Fitting an antibody to a LysR family regulator

How can an antibody grip a surface where charged side chains, small nonpolar groups and backbone lie side by side? Covering nonpolar atoms is generally favorable, but polar groups that lose their water need new partners. That is the problem posed by a patch of helices and loops on this target, a LysR family transcriptional regulator from Actinomycetes.

Target sequence: MELQQLRYAVAIAEEQSFTRAAERCFVVQSALSRQIKSLEGELGVRLFARTSRKVEATPAGEAFVEQARLCLRAAERAKVAAAAAHGEIRGSLTIGVDC

Starting antibody variable domains: VH: DVQLQESGPSLVKPSQTLSLTCSVTGDSLISKYWSWIRKFPGNRLEYMGYVSESGSTLYNPSLKSRISITRDTSKNQYYLDLNSVTTEDTATYYCANYILNYWGQGTLVTVSA VL: DIVLTQSPATLSVTPGNSVSLSCRASQSVDNFLHWYQQKSHESPRLLIKAASQRMSGIPSRFSGSGSGTDFTLSINSVETEDFGMYFCQQSEDQLFTFGGGTKLEIK

The predicted pose of the binder on its target:
């Protein structure tokens, strides 16, 4: 399971369209659809159901997207925390190490 | 982890309503959808339906006119009501999460005069 | 409804031998086919999800294969603890359905 798959699932849930989600994520629709199918296969359940007019999250999809949003926020906070620590090391201690 | 437990009467008379409670304990952040499944004598399993935390439901069409699945989210309890039961509704009843990887212990309900 | 047909209905085996259980779907369920074990007086236990993905804690002698309409659960070197009922279940459609089961019993 990859963070990019989580971003795709959230985008589909919010756009209610694979096409608009793919546009929002700057990928072709077939690539986004393939990643969602892979994720559904890993989880063993459908996350999205299609009608002729729109895409809806299944019960599993709603639960997954709720947690995916939290996971994506935590990942962004981790990146911010690392950047702040690097800046503090370079500014406060003068012993900064480029890793 | 999540724990589920069914409770209710073990004997119900024909034409009455079968009413069961599923009590959910432990951290339930993983699932907001709870299912009822029954196992008949002879080992046939039937998915009965689900209820969401928001009250959305899906019912097996074979039960649609007789089944109601409801919830009390403040108590983490989920309810099955099956109206107008017959001896053919004698089964072991389970509650489970939506993806069916957490199951209760099951409760045998006998429908008999 | 998607009908799942399991065969055989009963399978008698001497411990140590290997067996295969069949599940056939009336229409394609892709890989949304799951296998459960139920021993006497116990709740169903999920063994294999998504046709071939063994759940954590399930012995490696259990394996699943297939896709679409034809699925197999294989048990290598059956142990005495493996006897009981085995069910397949599909989640391709939101109205989940189960197979009729295969009883695995000691020969």
């Amino acid at each position: 399971m990859e963070l990019q798959q989580l971003r795709y699932a959230v985008a589909i849930a919010e756009e209610q369209s694979f096409t608009r989600a793919a546009e929002r994520c700057f990928v072709v629709q077939s690539a986004l659809s393939r990643q969602i199918k892979s994720l559904e296969g890993e989880l063993g359940v459908r996350l999205f159901a299609r009608t002729s007019r729109k895409v809806e999250a299944t019960p599993a999809g709603e639960a997954f997207v709720e947690q995916a949003r939290l996971c994506l926020r935590a990942a962004e906070r981790a990146k911010v925390a690392a950047a702040a620590a690097h800046g503090e090391i370079r500014g406060s201690l003068t012993i900064g190490v480029d890793c | 982890d999540v724990q589920l437990q069914e409770s209710g009467p073990s004997l119900v008379k024909p034409s009455q309503t079968l009413s069961l409670t599923c009590s959910v304990t432990g951290d339930s952040l993983i699932s907001k959808y709870w299912s009822w499944i029954r196992k008949f004598p002879g080992n046939r399993l039937e998915y009965m339906g689900y209820v969401s935390e928001s009250g959305s439901t899906l019912y097996n069409p074979s039960l649609k006119s007789r089944i109601s699945i409801t919830r009390d989210t403040s108590k983490n309890q989920y309810y099955l009501d099956l109206n107008s039961v017959t001896t053919e509704d004698t089964a072991t009843y389970y509650c489970a999460n939506y993806i069916l990887n957490y199951w209760g212990q099951g409760t045998l309900v006998t429908v008999s005069a | 409804d998607i009908v799942l047909t399991q065969s055989p209905a009963t399978l008698s085996v001497t411990p140590g031998n290997s067996v295969s259980l069949s599940c056939r779907a009336s229409q394609s369920v892709d890989n949304f086919l799951h296998w459960y074990q139920q021993k006497s007086h116990e709740s169903p236990r999920l063994l294999i999800k998504a046709a071939s993905q063994r759940m954590s804690g399930i012995p490696s002698r259990f394996s699943g294969s297939g896709s679409g309409t034809d699925f197999t659960l294989s048990i290598n070197s059956v142990e005495t603890e493996d006897f009981g009922m085995y069910f397949c279940q599909q989640s391709e459609d939101q109205l989940f359905t189960f197979g009729g089961g295969t009883k695995l019993e000691i020969k």

All structures and binding effects here are computed, and none is measured. The prefixes H: and L: mark the binder's heavy and light chains, while target residues have no prefix. Numbering is sequential along each chain and follows no antibody scheme. Each trial changes the best design so far, called the incumbent, and is judged against it.

In your view, does changing H:isoleucine 99 to leucine make the binder stick better? Yes, predicted binding improves, and this design becomes the incumbent. The starting antibody cannot be placed reliably on the target, whereas the variant settles with H:Leu99, in the third heavy loop, against Val45. Leucine branches farther from the backbone than isoleucine and may fit this nonpolar partner better, though there are no earlier contacts to compare.

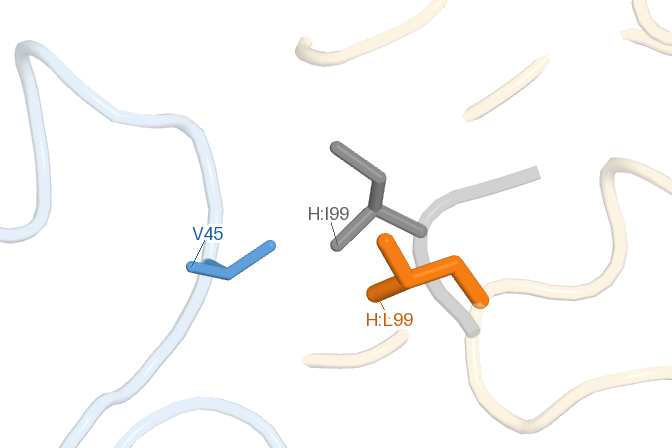
H:isoleucine 99 to leucine beside Val45, with the old side chain gray, the new one orange and the target blue. Only one of the repeated predictions is pictured each time, with dashes for its possible hydrogen bonds; the text counts only contacts that most of the models share.

Does changing L:aspartate 93 to glutamate improve binding? No, it is predicted to be roughly neutral, and the incumbent stays. The change lengthens a side chain in the third light loop while keeping its charge, and neither version makes lasting contact with the target.

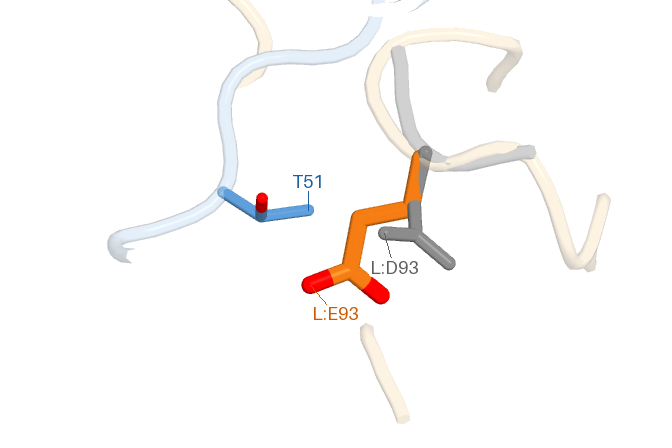
L:aspartate 93 to glutamate, shown with the target's Thr51.

May I ask whether changing L:phenylalanine 32 to leucine is bad news? No, it is good news for predicted binding, and the change is kept. In the first light loop, the phenylalanine lies against Glu40, Gly44, Val45 and Arg46. Leucine gives up Glu40 but holds the rest, and neighboring L:Asn31 now meets Gly41. A nonpolar side chain without a rigid ring may sit more comfortably along this target loop.

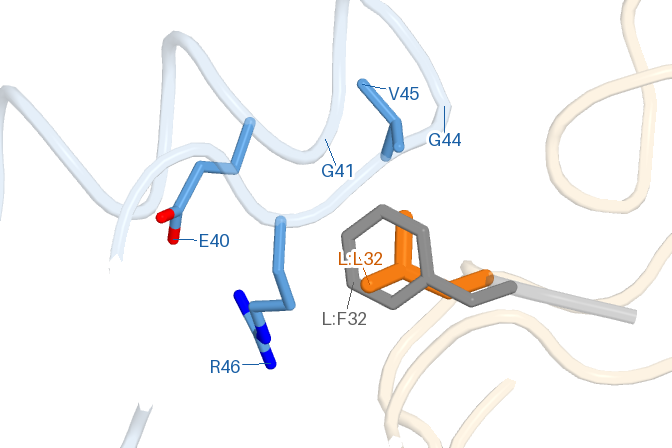
L:phenylalanine 32 to leucine among Glu40, Gly41, Gly44, Val45 and Arg46.

Would you expect a better grip from changing L:glutamine 94 to glutamate? No, modelled binding becomes far worse, so glutamine stays. L:Gln94, in the third light loop, rests on Thr58, and with glutamate the antibody no longer finds a dependable position. The side chains are nearly the same shape, which suggests that negative charge is costly here.

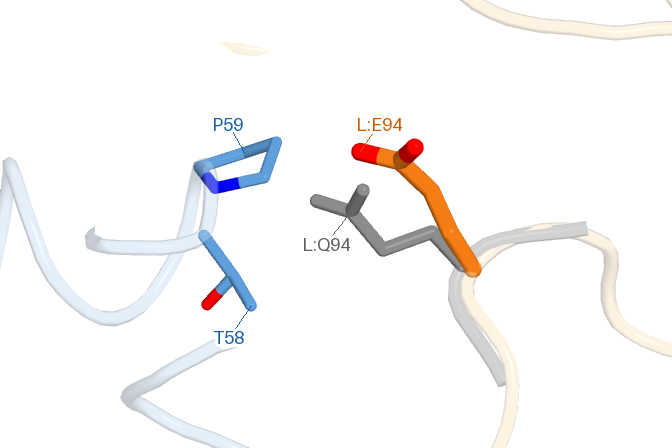
L:glutamine 94 to glutamate, shown with Thr58 and Pro59.

Does changing H:glutamate 53 to lysine improve binding? No, the predicted effect is about neutral, and the incumbent stands. Neither side chain at this position in the second heavy loop steadily engages the target, which probably explains why even a charge reversal matters so little.

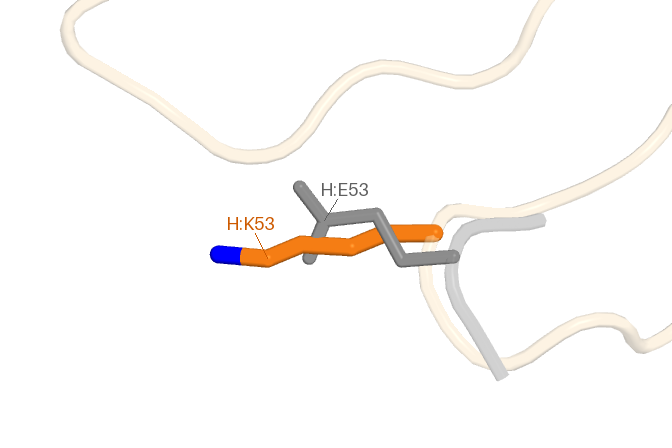
H:glutamate 53 to lysine, with no target residue near enough to draw.

Is changing H:tyrosine 33 to glutamine bad news for binding? No, the prediction is neither good nor bad, and the change is not kept. The tyrosine, in the first heavy loop, leans on Pro59 and hydrogen bonds to Glu62. Glutamine still touches Pro59 but bonds to that residue's backbone instead, while H:Ser52 also comes against the proline. The gains and the loss appear to cancel.

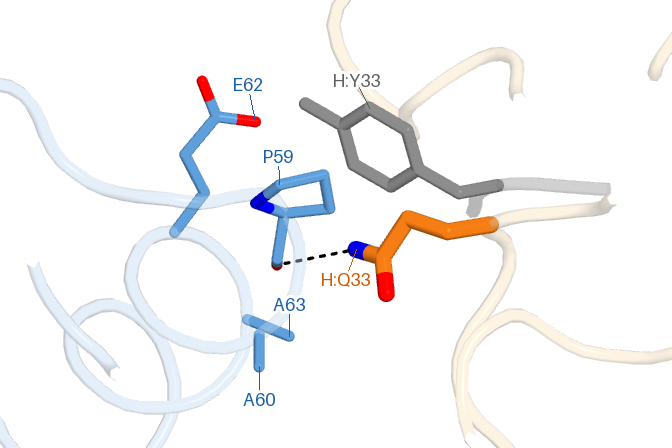
H:tyrosine 33 to glutamine near Pro59, Ala60, Glu62 and Ala63.

Do you think changing H:tyrosine 33 to serine makes the binder hold tighter? Yes, predicted binding improves greatly, giving a new incumbent. Serine keeps the contact with Pro59 and loses the tyrosine's bond to Glu62. In the second heavy loop, however, H:Ser52 now reaches Pro59 and H:Ser54 hydrogen bonds to Glu62. A small residue seems to let that neighboring loop close in and take over the polar work.

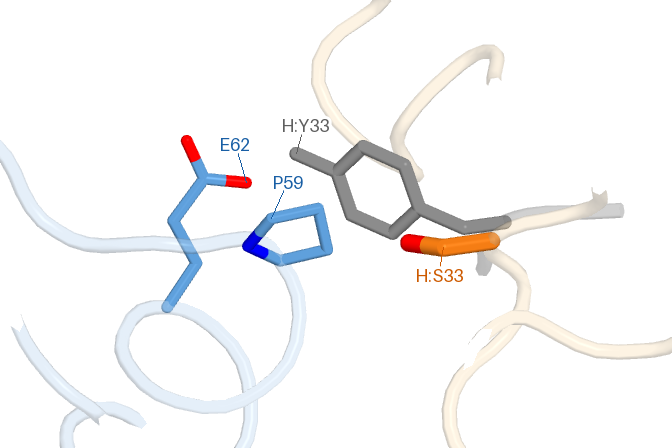
H:tyrosine 33 to serine beside Pro59 and Glu62.

Does changing H:tyrosine 98 to valine improve binding? No, it makes computed binding far worse, and tyrosine is retained. From the third heavy loop, H:Tyr98 covers Pro59 and Ala60, whereas valine reaches only Pro59. A salt bridge appears between L:Asp30 and Lys37 but does not make up the difference. Valine lacks both the ring and its hydroxyl, so this trial cannot say which is missed.

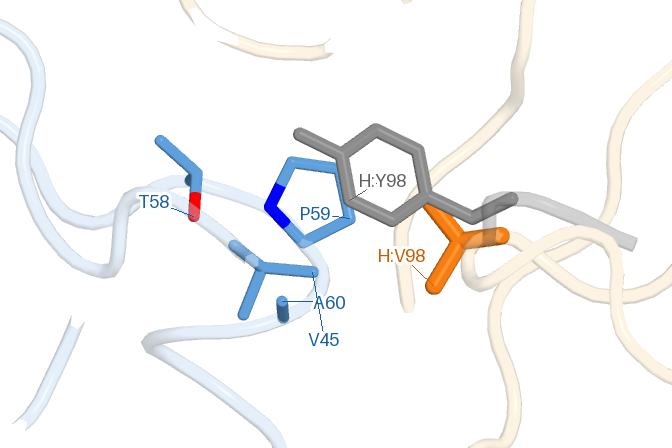
H:tyrosine 98 to valine among Val45, Thr58, Pro59 and Ala60.

Might changing H:serine 33 to leucine be bad news? Yes, it is very bad news for predicted binding, and serine stays. Leucine touches Ala60 as well as Pro59, but H:Ser52 leaves Pro59 and H:Ser54 loses its bond to Glu62. The added bulk probably props the second heavy loop away, so one residue gains contact at its neighbors' expense.

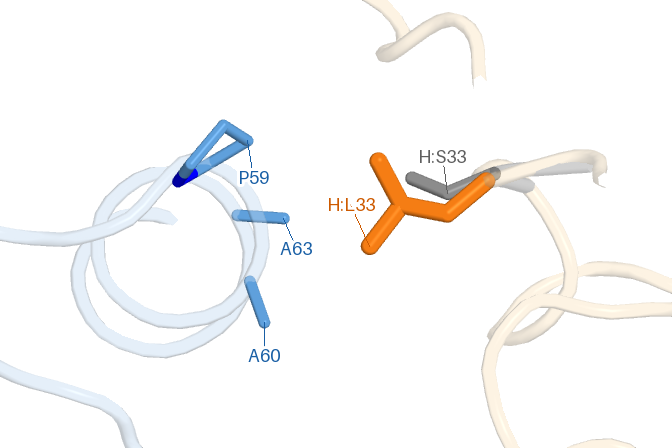
H:serine 33 to leucine near Pro59, Ala60 and Ala63, with the old binder laid onto the new pose.

What is your view of changing H:serine 52 to valine: does the binder stick better? No, binding is predicted to worsen, and the change is dropped. Either residue contacts Pro59 from the second heavy loop. With valine, H:Glu53 no longer sits near the like-charged Glu66, but the bond from H:Ser54 to Glu62 also disappears. The branched side chain may shift the loop, sacrificing a bond worth more than the relief from repulsion.

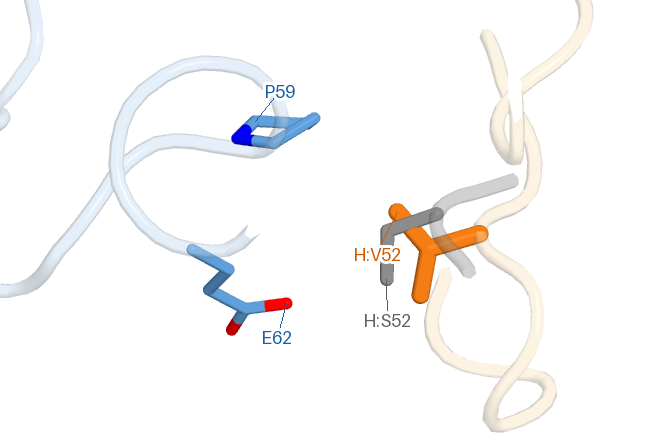
H:serine 52 to valine beside Pro59 and Glu62.

Does changing L:leucine 32 to methionine improve binding? No, it is roughly neutral in the prediction, so leucine remains. Methionine lies along Gly44, Val45 and Arg46 as leucine does, and also reaches Glu40. A flexible nonpolar chain seems an acceptable substitute, although its extra reach brings no evident benefit.

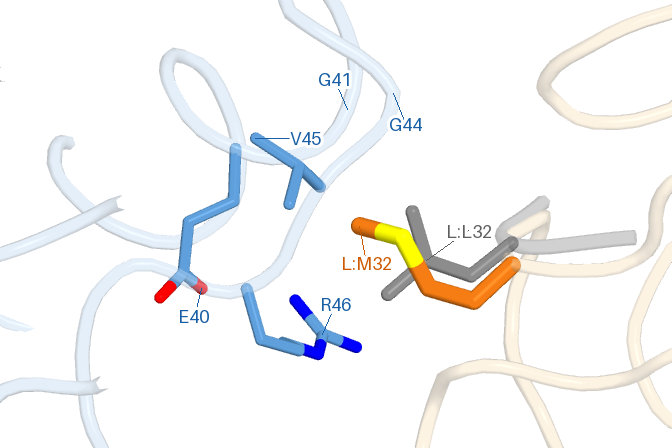
L:leucine 32 to methionine among Glu40, Gly41, Gly44, Val45 and Arg46.

May I ask whether changing L:serine 91 to glutamate harms binding? Yes, the predicted harm is large, and the incumbent stands. L:Ser91, in the third light loop, hydrogen bonds to the backbone of Gly44. Glutamate instead touches Val45 and bonds to the backbone of Arg46, while L:Lys49 gains a bond to the backbone of Leu43. These contacts alone do not explain the decline, but drawing a larger, charged group out of water may cost more than they repay.

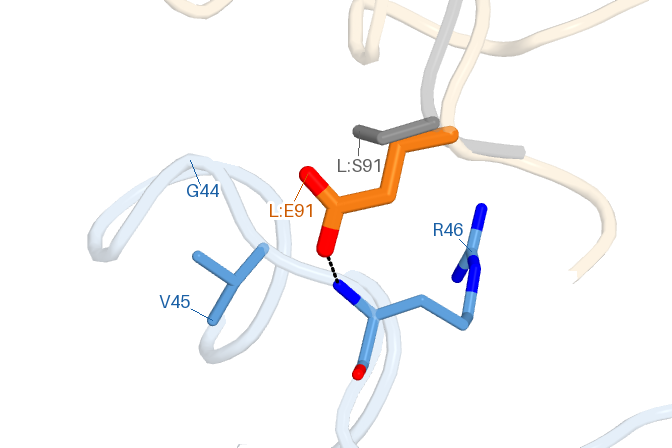
L:serine 91 to glutamate beside Gly44, Val45 and Arg46.

Would you say that changing H:tyrosine 50 to glutamate strengthens the hold? No, expected binding is far worse, and tyrosine stays. H:Tyr50, in the second heavy loop, rests against Pro59, and the variant cannot be positioned with confidence. Aromatic rings often pair well with proline, and a carboxylate is probably a poor replacement for that broad face.

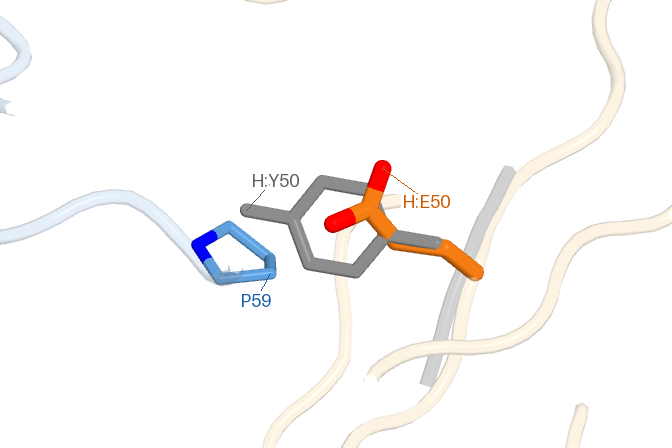
H:tyrosine 50 to glutamate near Pro59, with the variant laid onto the earlier design's pose.

Does changing L:alanine 50 to threonine improve binding? No, it makes modelled binding much worse, so alanine remains. In the second light loop, alanine only grazes Gly41 and Gly44. Threonine presses against them, but L:Asn31 loses its hydrogen bond to the backbone of Gly41, as does L:Gln53 to the backbone of Glu42. The larger residue may act as a wedge between the light chain and the target.

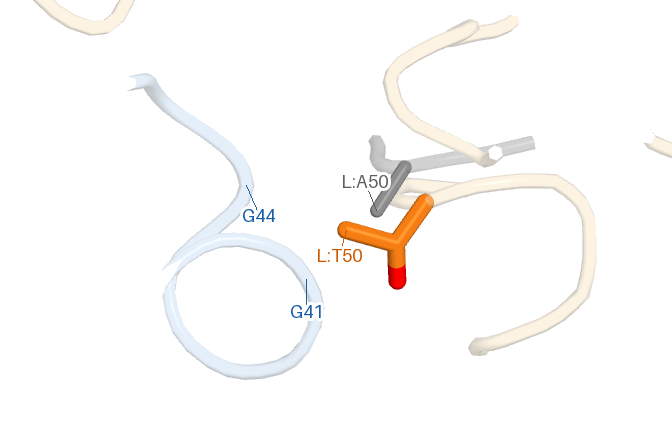
L:alanine 50 to threonine beside Gly41 and Gly44.

Is it bad news to change L:asparagine 31 to leucine? No, it is neither good nor bad for predicted binding, and the incumbent stays. The asparagine, in the first light loop, bonds to the backbone of Gly41, a residue that leucine merely brushes. That bond appears dispensable by itself, perhaps because water can replace it.

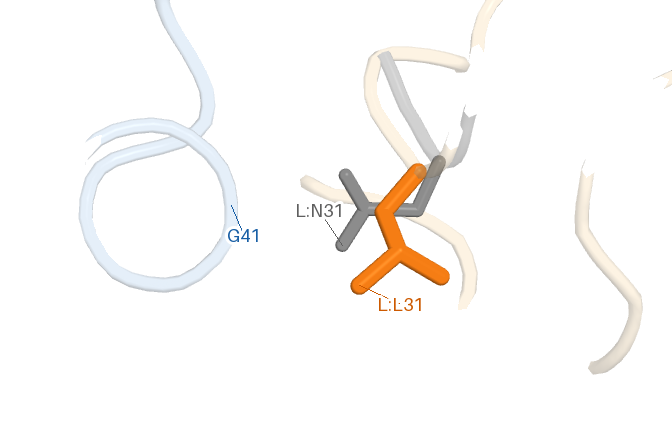
L:asparagine 31 to leucine beside Gly41.

In your judgment, does changing L:leucine 32 to tyrosine make the binder stick better? No, predicted binding falls sharply, and leucine is retained. Tyrosine keeps the contacts with Gly44, Val45 and Arg46 and adds Glu40. Methionine touches the same residues without penalty, so the contacts do not account for the result. Since phenylalanine also trails leucine, the rigid ring is the likelier problem.

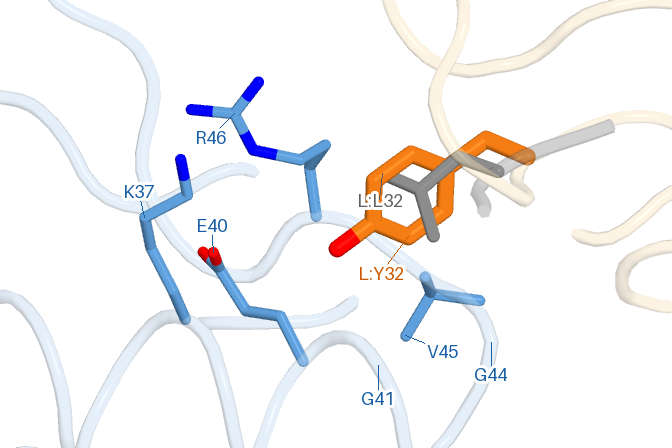
L:leucine 32 to tyrosine among Lys37, Glu40, Gly41, Gly44, Val45 and Arg46.

Does changing H:serine 31 to arginine improve binding? No, computed binding stays about where it is, and the change is not kept. This serine in the first heavy loop only skims Pro59 and Ala63, and arginine finds no steady partner. The position probably lies at the rim, where a long side chain can remain in water.

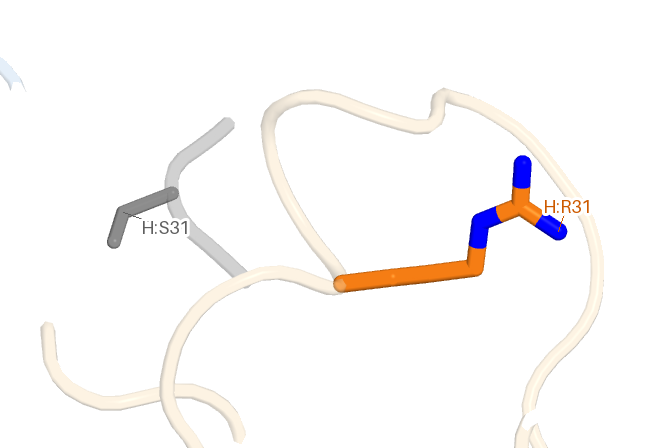
H:serine 31 to arginine, with the old binder laid onto the new pose and no target residue near enough to draw.

Could changing H:tyrosine 98 to phenylalanine be bad news? Yes, predicted binding is far worse, and tyrosine stays. Both rings contact Pro59 and Ala60, so the contacts leave the loss unexplained. Phenylalanine and valine both lack the hydroxyl, which suggests that it matters, although no hydrogen bond from it to the target is identified.

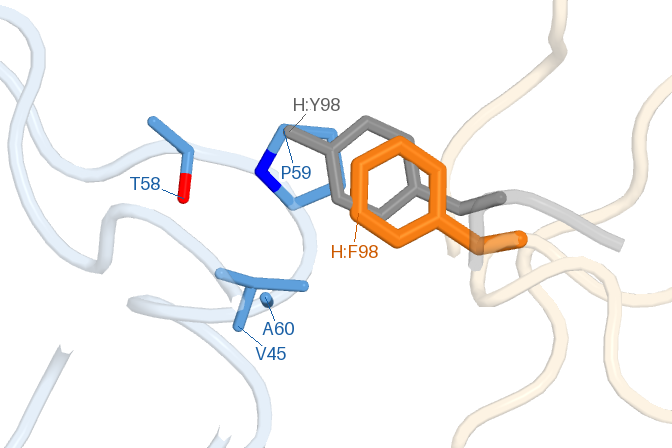
H:tyrosine 98 to phenylalanine among Val45, Thr58, Pro59 and Ala60.

Which design comes out best overall? It combines H:isoleucine 99 to leucine, L:phenylalanine 32 to leucine and H:tyrosine 33 to serine. It is predicted to bind far better than the start, with moderate confidence in the modelled interface.

Final sequence: VH: DVQLQESGPSLVKPSQTLSLTCSVTGDSLISKSWSWIRKFPGNRLEYMGYVSESGSTLYNPSLKSRISITRDTSKNQYYLDLNSVTTEDTATYYCANYLLNYWGQGTLVTVSA VL: DIVLTQSPATLSVTPGNSVSLSCRASQSVDNLLHWYQQKSHESPRLLIKAASQRMSGIPSRFSGSGSGTDFTLSINSVETEDFGMYFCQQSEDQLFTFGGGTKLEIK

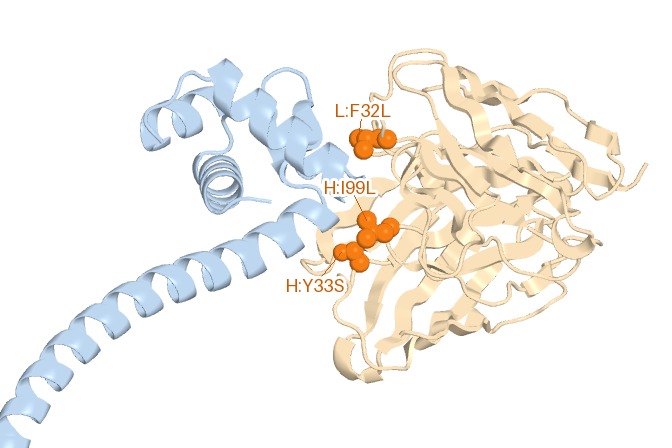
The whole final complex, with the target pale blue, the binder pale orange and the side chains that differ from the start as orange spheres.

What does this target want from a binder? Around Pro59 and Ala60, the predictions favor H:Tyr50 and H:Tyr98, the latter complete with its hydroxyl. Beside them they favor the small H:Ser33 and H:Ser52, which appear to let H:Ser54 reach Glu62. Along the loop from Gly44 to Arg46, they favor H:Leu99 against Val45 and a nonaromatic, nonpolar side chain such as L:Leu32 or L:Met32.

The modelled light chain supplies much of the rest. L:Ser91 and L:Gln53 bond to the target's backbone, L:His34 meets Gly44, and the uncharged L:Gln94 rests on Thr58. L:Asp30 and L:Glu92 form salt bridges with Arg46, though no trial tests their worth.

The predictions argue against glutamate in place of H:Tyr50, L:Ser91 or L:Gln94, against an aromatic ring in place of L:Leu32, and against extra bulk at H:Ser33, H:Ser52 or L:Ala50. They show little response to the changes tried at the rim, and favor side chains that fit the center of the site while leaving their neighbors room to bond.